# Shaping a minibinder for an acidic face of YtpA

A lone tryptophan sits in a loop at this site on the bacterial protein YtpA, among a few other hydrophobic residues and many aspartates and glutamates. The binder facing it is a helical minibinder of 71 residues.

Target sequence: MSAAADNSIRAQFQPEVDEFIDDLNTFATGSYLQDEDKDLWEEPFDPAVLPDLKKRLEMFLDALDLLGDDPEGDALVKVVAPFYENLEEFNEKHANAVLEPEEKADIETLVFRAAAATGATDEALNELPELE

Starting binder: MEEVIRRFRILKEQLEQARTEEEFEVVRQRVSAFLRYVKDNGYAKNPEVKALLHELNKAQARAVTRLARQQ

Predicted structure:
């Protein structure tokens, strides 16, 4: 419901979510490969799982918008920790093939930057958990 | 096997650093040549090589999407 506000966290970070999902979709479909290169290509995961992943990222950003300005660290953790737990469960359901270390690092960077955009202090941001 | 790892690392770095379509096409041709080398020399079923190809494929996909976003 925050799509109309230019200064919402959802609106600010939606392009990064889109790029993250587009990268994974390109990787998973192999559609950019020339025919000569396809002999050794194996599908890394089913790209049909990506809309679910995208929705989870978007819901996380919306949850940050509900916290308001300068949330305390425990409020941030109550949003981030369940989101990370749900991502880990999503990844395990898909043989840990969708989110590899590089993707997890990208997500942690997105989460930190989005949480910082709430106006939270460095002390509050230091309470954030890691994605496992 | 040392040669496979060496070529993989060079190609991955070149894919990550390509900033133009012309640079990418040069690297893509080198990737194709590397894939032929892997196939011709019987490395294609080696699990360590499969893992390297997985990482190379991801690097290539990221390069493609990065360059497309610059359009």
């Amino acid at each position: 419901m925050s799509a109309a506000a230019d200064n919402s966290i959802r609106a600010q970070f939606q392009p990064e979510v889109d790029e993250f999902i587009d990268d994974l979709n390109t990787f998973a479909t192999g559609s950019y490969l020339q025919d000569e290169d396809k002999d050794l290509w194996e599908e890394p995961f089913d790209p049909a799982v990506l809309p679910d992943l995208k929705k989870r990222l978007e819901m996380f950003l919306d949850a940050l918008d509900l916290l308001g300005d300068d949330p305390e660290g425990d409020a941030l953790v109550k949003v981030v920790a369940p989101f990370y737990e749900n991502l880990e469960e999503f990844n395990e359901k898909h043989a840990n093939a969708v989110l590899e270390p590089e993707e997890k690092a990208d997500i942690e960077t997105l989460v930190f930057r989005a949480a910082a955009a709430t106006g939270a202090t460095d002390e509050a941001l230091n309470e954030l958990p890691e994605l496992e | 096997m040392e040669e496979v790892i060496r070529r993989f690392r060079i190609l991955k770095e070149q894919l990550e650093q390509a900033r133009t379509e012309e640079e990418f096409e040069v690297v893509r041709q080198r990737v194709s040549a590397f894939l032929r080398y892997v196939k011709d020399n019987g490395y294609a079923k080696n699990p360590e090589v499969k893992a390297l190809l997985h990482e190379l494929n991801k690097a290539q996909a990221r390069a493609v999407t990065r360059l497309a976003r610059q359009q």

None of these binders has been made or assayed, so all structures and binding effects are predictions. Each step mutates the parent, the best design so far, and is judged against it.

## K58I

Binder Lys58, in helix 3, rests on target Phe27 and forms salt bridges with Glu100 and Glu103. What happens when it becomes isoleucine?

The design ranks far lower, and the parent stays. No reliable bound arrangement emerges, possibly because a short, branched, neutral side chain cannot reach past the ring to engage the acids.

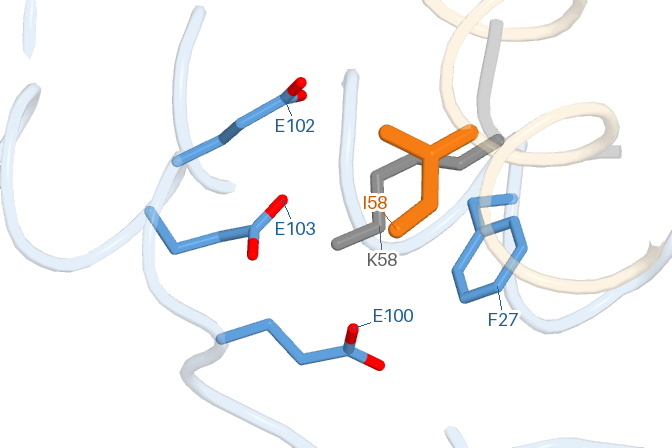
K58I, with the old side chain in gray, the new one in orange, and target Phe27, Glu100, Glu102 and Glu103 in blue. Only one of the repeated predictions is pictured each time, with dashes for its possible hydrogen bonds; the description keeps to bonds found in a majority of the models.

## A61I

Binder Ala61, in helix 3, lies against target Thr26, Phe27 and Tyr32. How does isoleucine fare there?

Predicted affinity decreases sharply, and the mutation is dropped. Ile61 meets the same residues, while binder Thr65 loses its hydrogen bond to target Asp23. Branching next to the backbone may suit this helical position poorly.

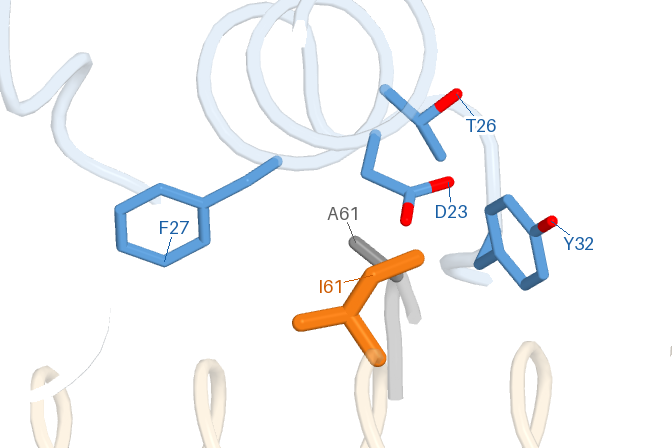
A61I beside target Asp23, Thr26, Phe27 and Tyr32.

## S32K+K58V

Binder Ser32, in helix 2, hydrogen-bonds to target Glu36 and Asp37, while binder Lys58 spans target Phe27, Glu100 and Glu103. What if they become lysine and valine?

The pair scores far below the parent and is discarded. The binder cannot be placed with confidence. The resemblance to K58I points toward Val58, although Lys32 may contribute.

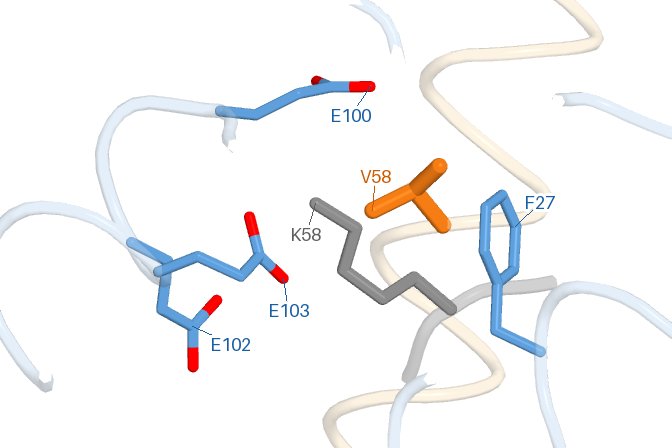
K58V near target Phe27, Glu100, Glu102 and Glu103.

## K50R+K58Y

In binder helix 3, Lys50 pairs with target Glu42, and Lys58 meets target Phe27, Glu100 and Glu103. What do arginine and tyrosine do in their places?

The ranking is about level, so the parent remains. Arg50 finds no lasting partner. Tyr58 contacts target Leu24, Phe27, Glu102 and Glu103 and hydrogen-bonds to Asp106, which may offset the lost salt bridges.

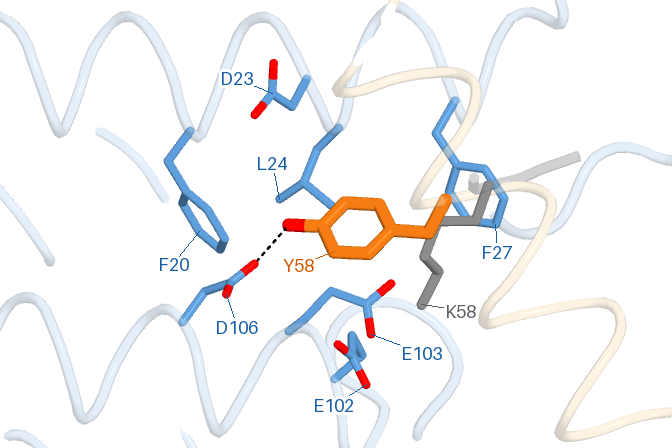
K58Y among target Leu24, Phe27, Glu102, Glu103 and Asp106.

## A44G

Ala44, in a binder loop, only grazes target Leu40. Does trimming it to glycine matter?

Predicted affinity is essentially unchanged, and alanine stays. Gly44 grazes the same leucine, suggesting that the methyl group adds little.

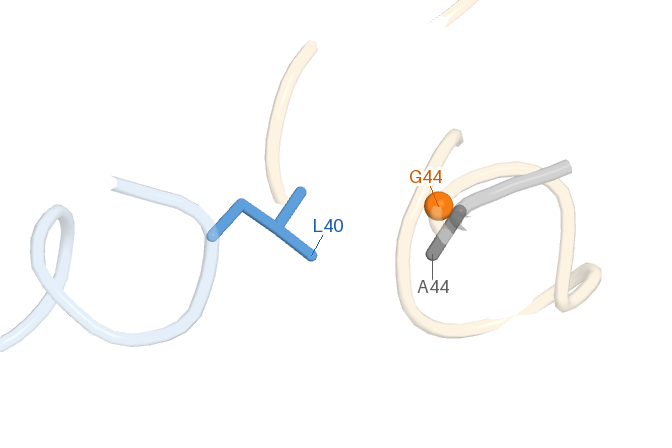
A44G next to target Leu40.

## A61F

What if binder Ala61, against target Thr26, Phe27 and Tyr32, becomes phenylalanine?

This design ranks higher and becomes the parent. Phe61 keeps those neighbors and adds target Asp23. Unlike isoleucine, it offers a flat ring without branching beside the backbone, which probably fits this aromatic patch better.

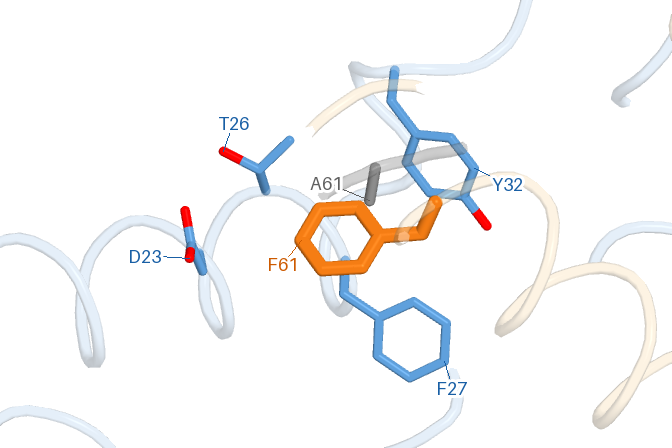
A61F with target Asp23, Thr26, Phe27 and Tyr32.

## T65Y

Binder Thr65, in helix 3, now only brushes target Asp23. What does tyrosine do here?

It is expected to reduce affinity greatly and is not kept. Tyr65 lies against target Asp23 and hydrogen-bonds to Glu19, but binder Arg69 loses its salt bridge to Asp23. The ring may crowd out a more useful partner for these acids.

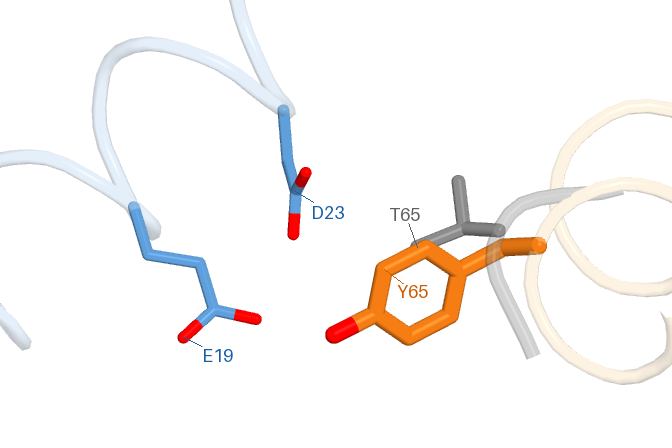
T65Y beside target Glu19 and Asp23.

## L35M+K50L

Binder Leu35, in helix 2, sits against target Asp37 and Leu40, and binder Lys50 pairs with target Glu42. How do methionine and leucine compare?

They score below the parent, which stays. Met35 scarcely reaches target Leu40, Leu50 has no stable contact, and binder Lys39 loses its salt bridge to target Asp39. Looser packing and lost charge pairing could both matter.

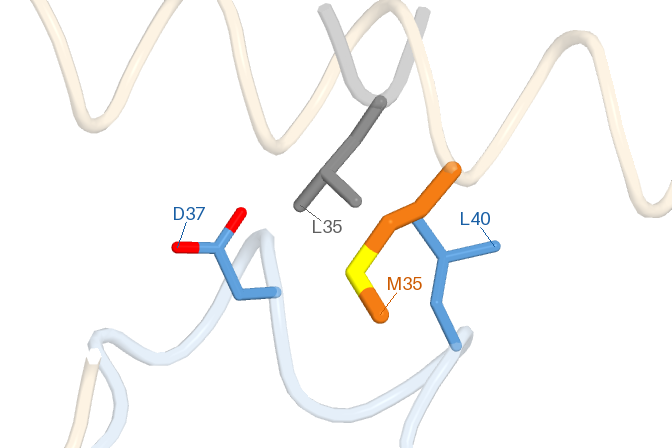
L35M near target Asp37 and Leu40.

## K39L+K58Y

Binder Lys39, in helix 2, pairs with target Asp39 and touches Leu40; binder Lys58 meets target Phe27, Glu100 and Glu103. What follows from substituting leucine and tyrosine?

Predicted affinity decreases steeply, and neither is kept. Leu39 retains only target Leu40, while Tyr58 keeps lysine's neighbors and hydrogen-bonds to target Glu103. Since Tyr58 is tolerated alongside K50R, suspicion falls on losing Lys39, though the parents differ.

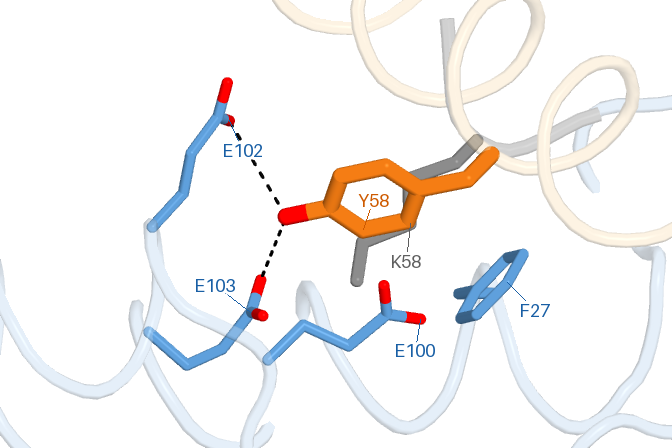
K58Y facing target Phe27, Glu100, Glu102 and Glu103.

## S32L+T65L

Binder Ser32 hydrogen-bonds to target Asp37, and binder Thr65 skims target Asp23. What if both become leucine?

The pair scores above the parent and is carried forward. Leu32 lightly touches target Asp37 and Leu40, and Leu65 settles against target Asp23. Binder Val31 and Leu35 also gain contact with target Trp41. Added hydrophobic contact and leucine's preference for helices may help, but neither mutation can be credited alone.

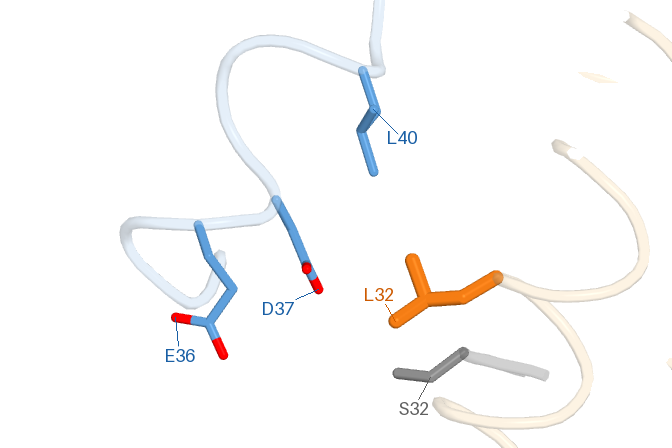
S32L alongside target Glu36, Asp37 and Leu40.

## L53M+R62Y

In binder helix 3, Leu53 grazes target Trp41, and Arg62 forms a salt bridge with target Glu102. What changes with methionine and tyrosine?

The design scores about even with the parent, which is retained. Met53 brushes target Leu40, while Tyr62 rests on target Glu102 and hydrogen-bonds to Glu103, perhaps compensating for the salt bridge.

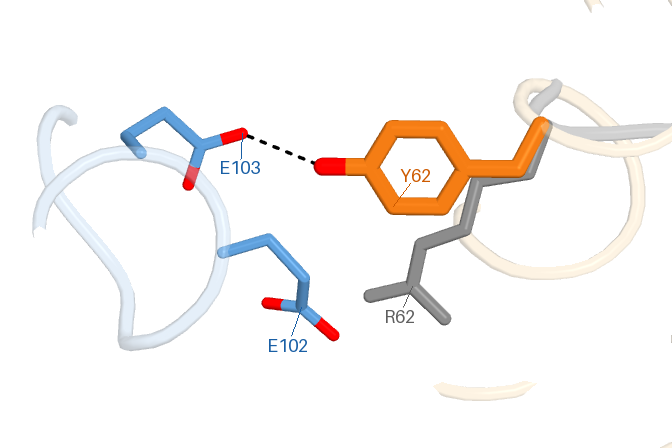
R62Y beside target Glu102 and Glu103.

## F61M+R69F

Binder Phe61 covers target Asp23, Thr26, Phe27 and Tyr32, and binder Arg69, late in helix 3, pairs with target Glu19 and Asp23. How do methionine and phenylalanine fare?

The result ranks much lower and is set aside. Met61 keeps all those neighbors except Asp23, and Phe69 makes no sustained contact. Lost salt bridges are a plausible cause, as is losing the ring at 61.

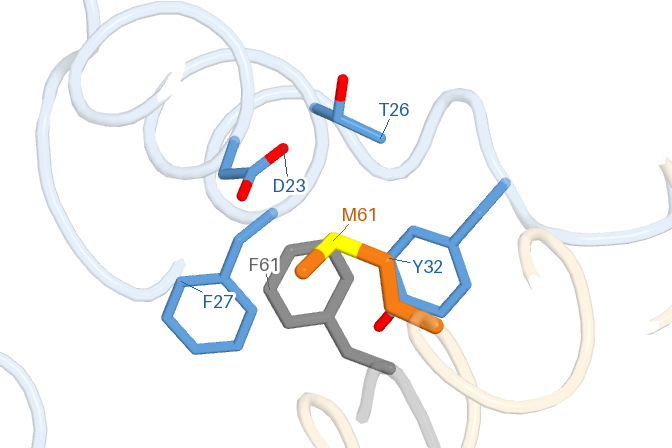
F61M against target Asp23, Thr26, Phe27 and Tyr32.

## N57H+Q60F

In binder helix 3, Asn57 hydrogen-bonds to target Tyr32, and both it and Gln60 touch target Trp41. What comes of histidine and phenylalanine here?

Together they are expected to reduce affinity substantially, so the parent stands. His57 keeps the hydrogen bond and contacts target Phe27, Trp41 and Pro44; Phe60 meets target Tyr32, Leu33 and Trp41. Binder Leu65 parts from target Asp23, but the contacts do not readily explain so large a drop.

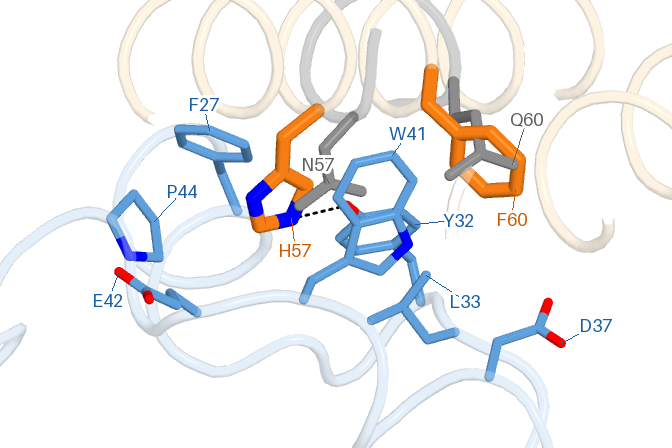
N57H+Q60F among target Phe27, Tyr32, Leu33, Trp41 and Pro44.

## L35Q+N57F

Binder Leu35 lies against target Leu40 and Trp41, while binder Asn57 touches that tryptophan and hydrogen-bonds to target Tyr32. What if they become glutamine and phenylalanine?

Predicted affinity increases, making this the new parent. Gln35 touches target Leu40 and hydrogen-bonds to the backbone of Asp37 and Leu40. Phe57 nestles against target Leu33, Leu40 and Trp41, with a backbone hydrogen bond to Tyr32. The pair may complement both the loop's polar backbone and its hydrophobic side chains, though their separate shares are unknown.

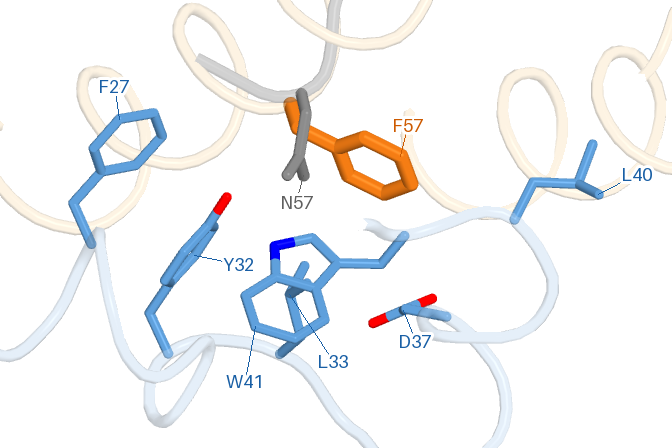
N57F with target Tyr32, Leu33, Leu40 and Trp41.

## F61H

How does histidine compare with binder Phe61, which contacts target Asp23, Thr26, Phe27 and Tyr32?

The two rank about equally, and phenylalanine stays. His61 lies against target Asp23, Phe27 and Tyr32, and hydrogen-bonds to Thr26 and the Asp23 backbone. A flat ring appears to matter more than strong hydrophobicity.

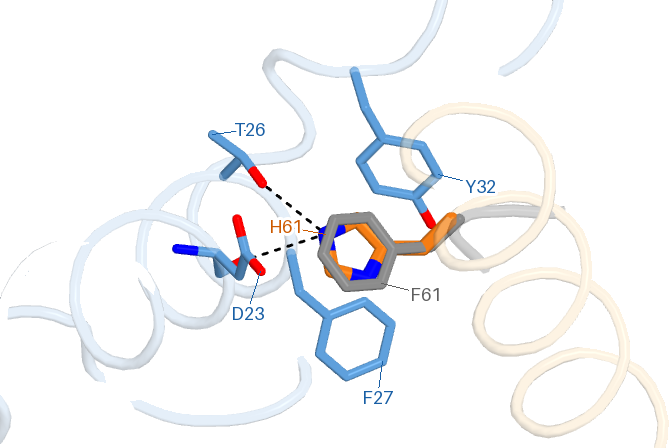
F61H beside target Asp23, Thr26, Phe27 and Tyr32.

## V38I+F61H

Binder Val38, in helix 2, touches target Leu40. What if it becomes isoleucine while histidine replaces binder Phe61 on the patch around target Phe27?

Predicted affinity hardly moves, and the parent is kept. Ile38 still meets target Leu40, and His61 repeats its hydrogen bonds. The extra carbon at 38 seems to add little.

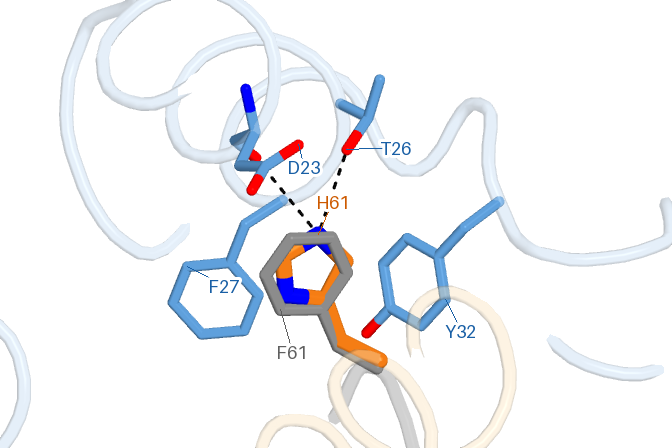
F61H, from V38I+F61H, near target Asp23, Thr26, Phe27 and Tyr32.

## R28V+Q35R

In binder helix 2, Arg28 pairs with target Glu36 and Asp37, and Gln35 bonds to the target backbone at Asp37 and Leu40. What do valine and arginine bring?

The design ranks lower and is dropped. Val28 only skims target Asp37, while Arg35 forms a salt bridge with it. That probably fails to repay the loss of the original charge pairs and backbone hydrogen bonds.

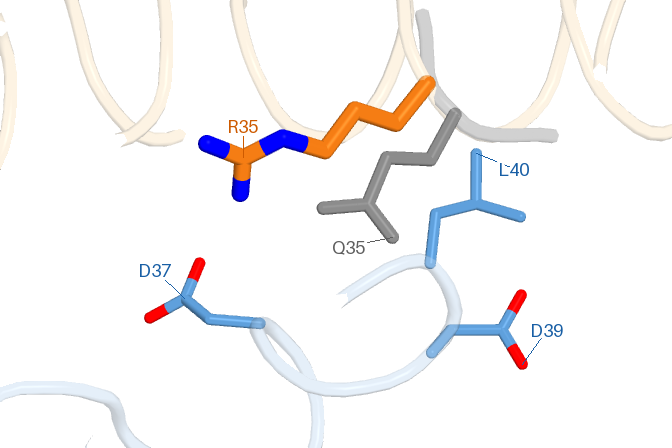
Q35R near target Asp37, Asp39 and Leu40.

## K58D+Q60R

Binder Lys58 meets target Phe27, Glu100 and Glu103, and binder Gln60 now rests on target Tyr32 and Leu33. What happens with aspartate and arginine?

The pair scores far below the parent and is not kept. Arg60 gains a salt bridge to target Asp37. Asp58 still touches target Phe27 but brings negative charge close to Glu102 and Glu103. Repulsion is a likely cause, although this step does not isolate it.

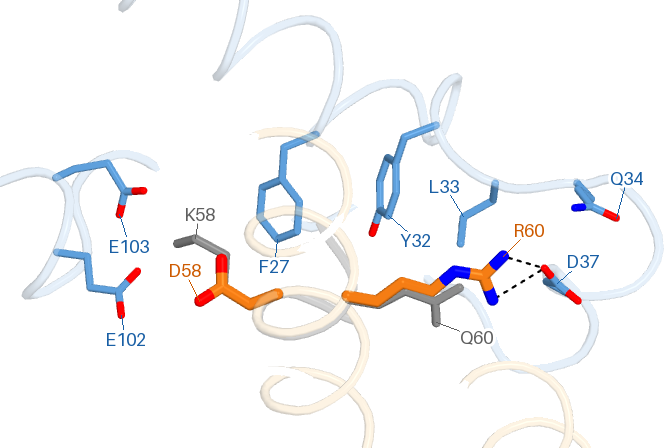
K58D+Q60R with target Phe27, Tyr32, Leu33, Asp37, Glu102 and Glu103.

## The resulting design

The best design carries S32L+L35Q+N57F+A61F+T65L. It ranks far higher than the start, and its interface is predicted with confidence.

Final binder: MEEVIRRFRILKEQLEQARTEEEFEVVRQRVLAFQRYVKDNGYAKNPEVKALLHELFKAQFRAVLRLARQQ

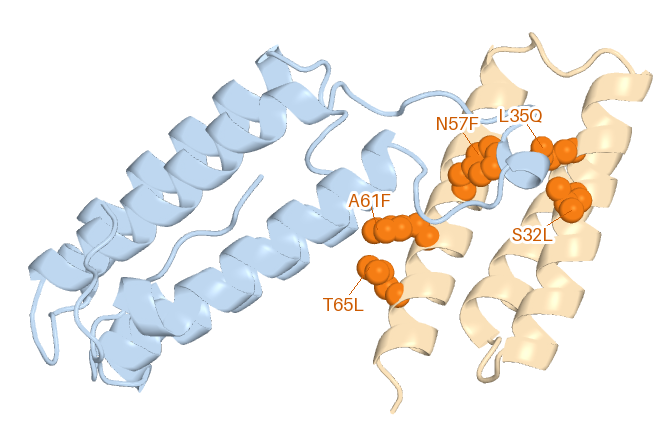
The final complex, with the target pale blue, the binder pale orange, and side chains that differ from the start as orange spheres.

## What does YtpA want from a binder?

The predictions favor an aromatic center on binder helix 3: phenylalanine or histidine at 61, over target Phe27 and Tyr32, and phenylalanine at 57, against target Leu33, Leu40 and Trp41. The latter is favored together with binder Gln35, which hydrogen-bonds to the target loop's backbone. Leucines at binder positions 32 and 65 are likewise supported as a pair.

Around that center, the predictions favor long, positive side chains: binder Arg28 for target Glu36 and Asp37, Lys39 for target Asp39, Lys58 for target Glu100 and Glu103, and Arg69 for target Glu19 and Asp23. Only Lys58 is changed on its own, so the case for the others is less direct.

They disfavor isoleucine at binder positions 58 and 61, tyrosine at 65, and, within the pairs tried, valine or aspartate at 58. Extra contact alone does not ensure higher predicted affinity, as N57H+Q60F shows, so each new side chain is best weighed against what it displaces.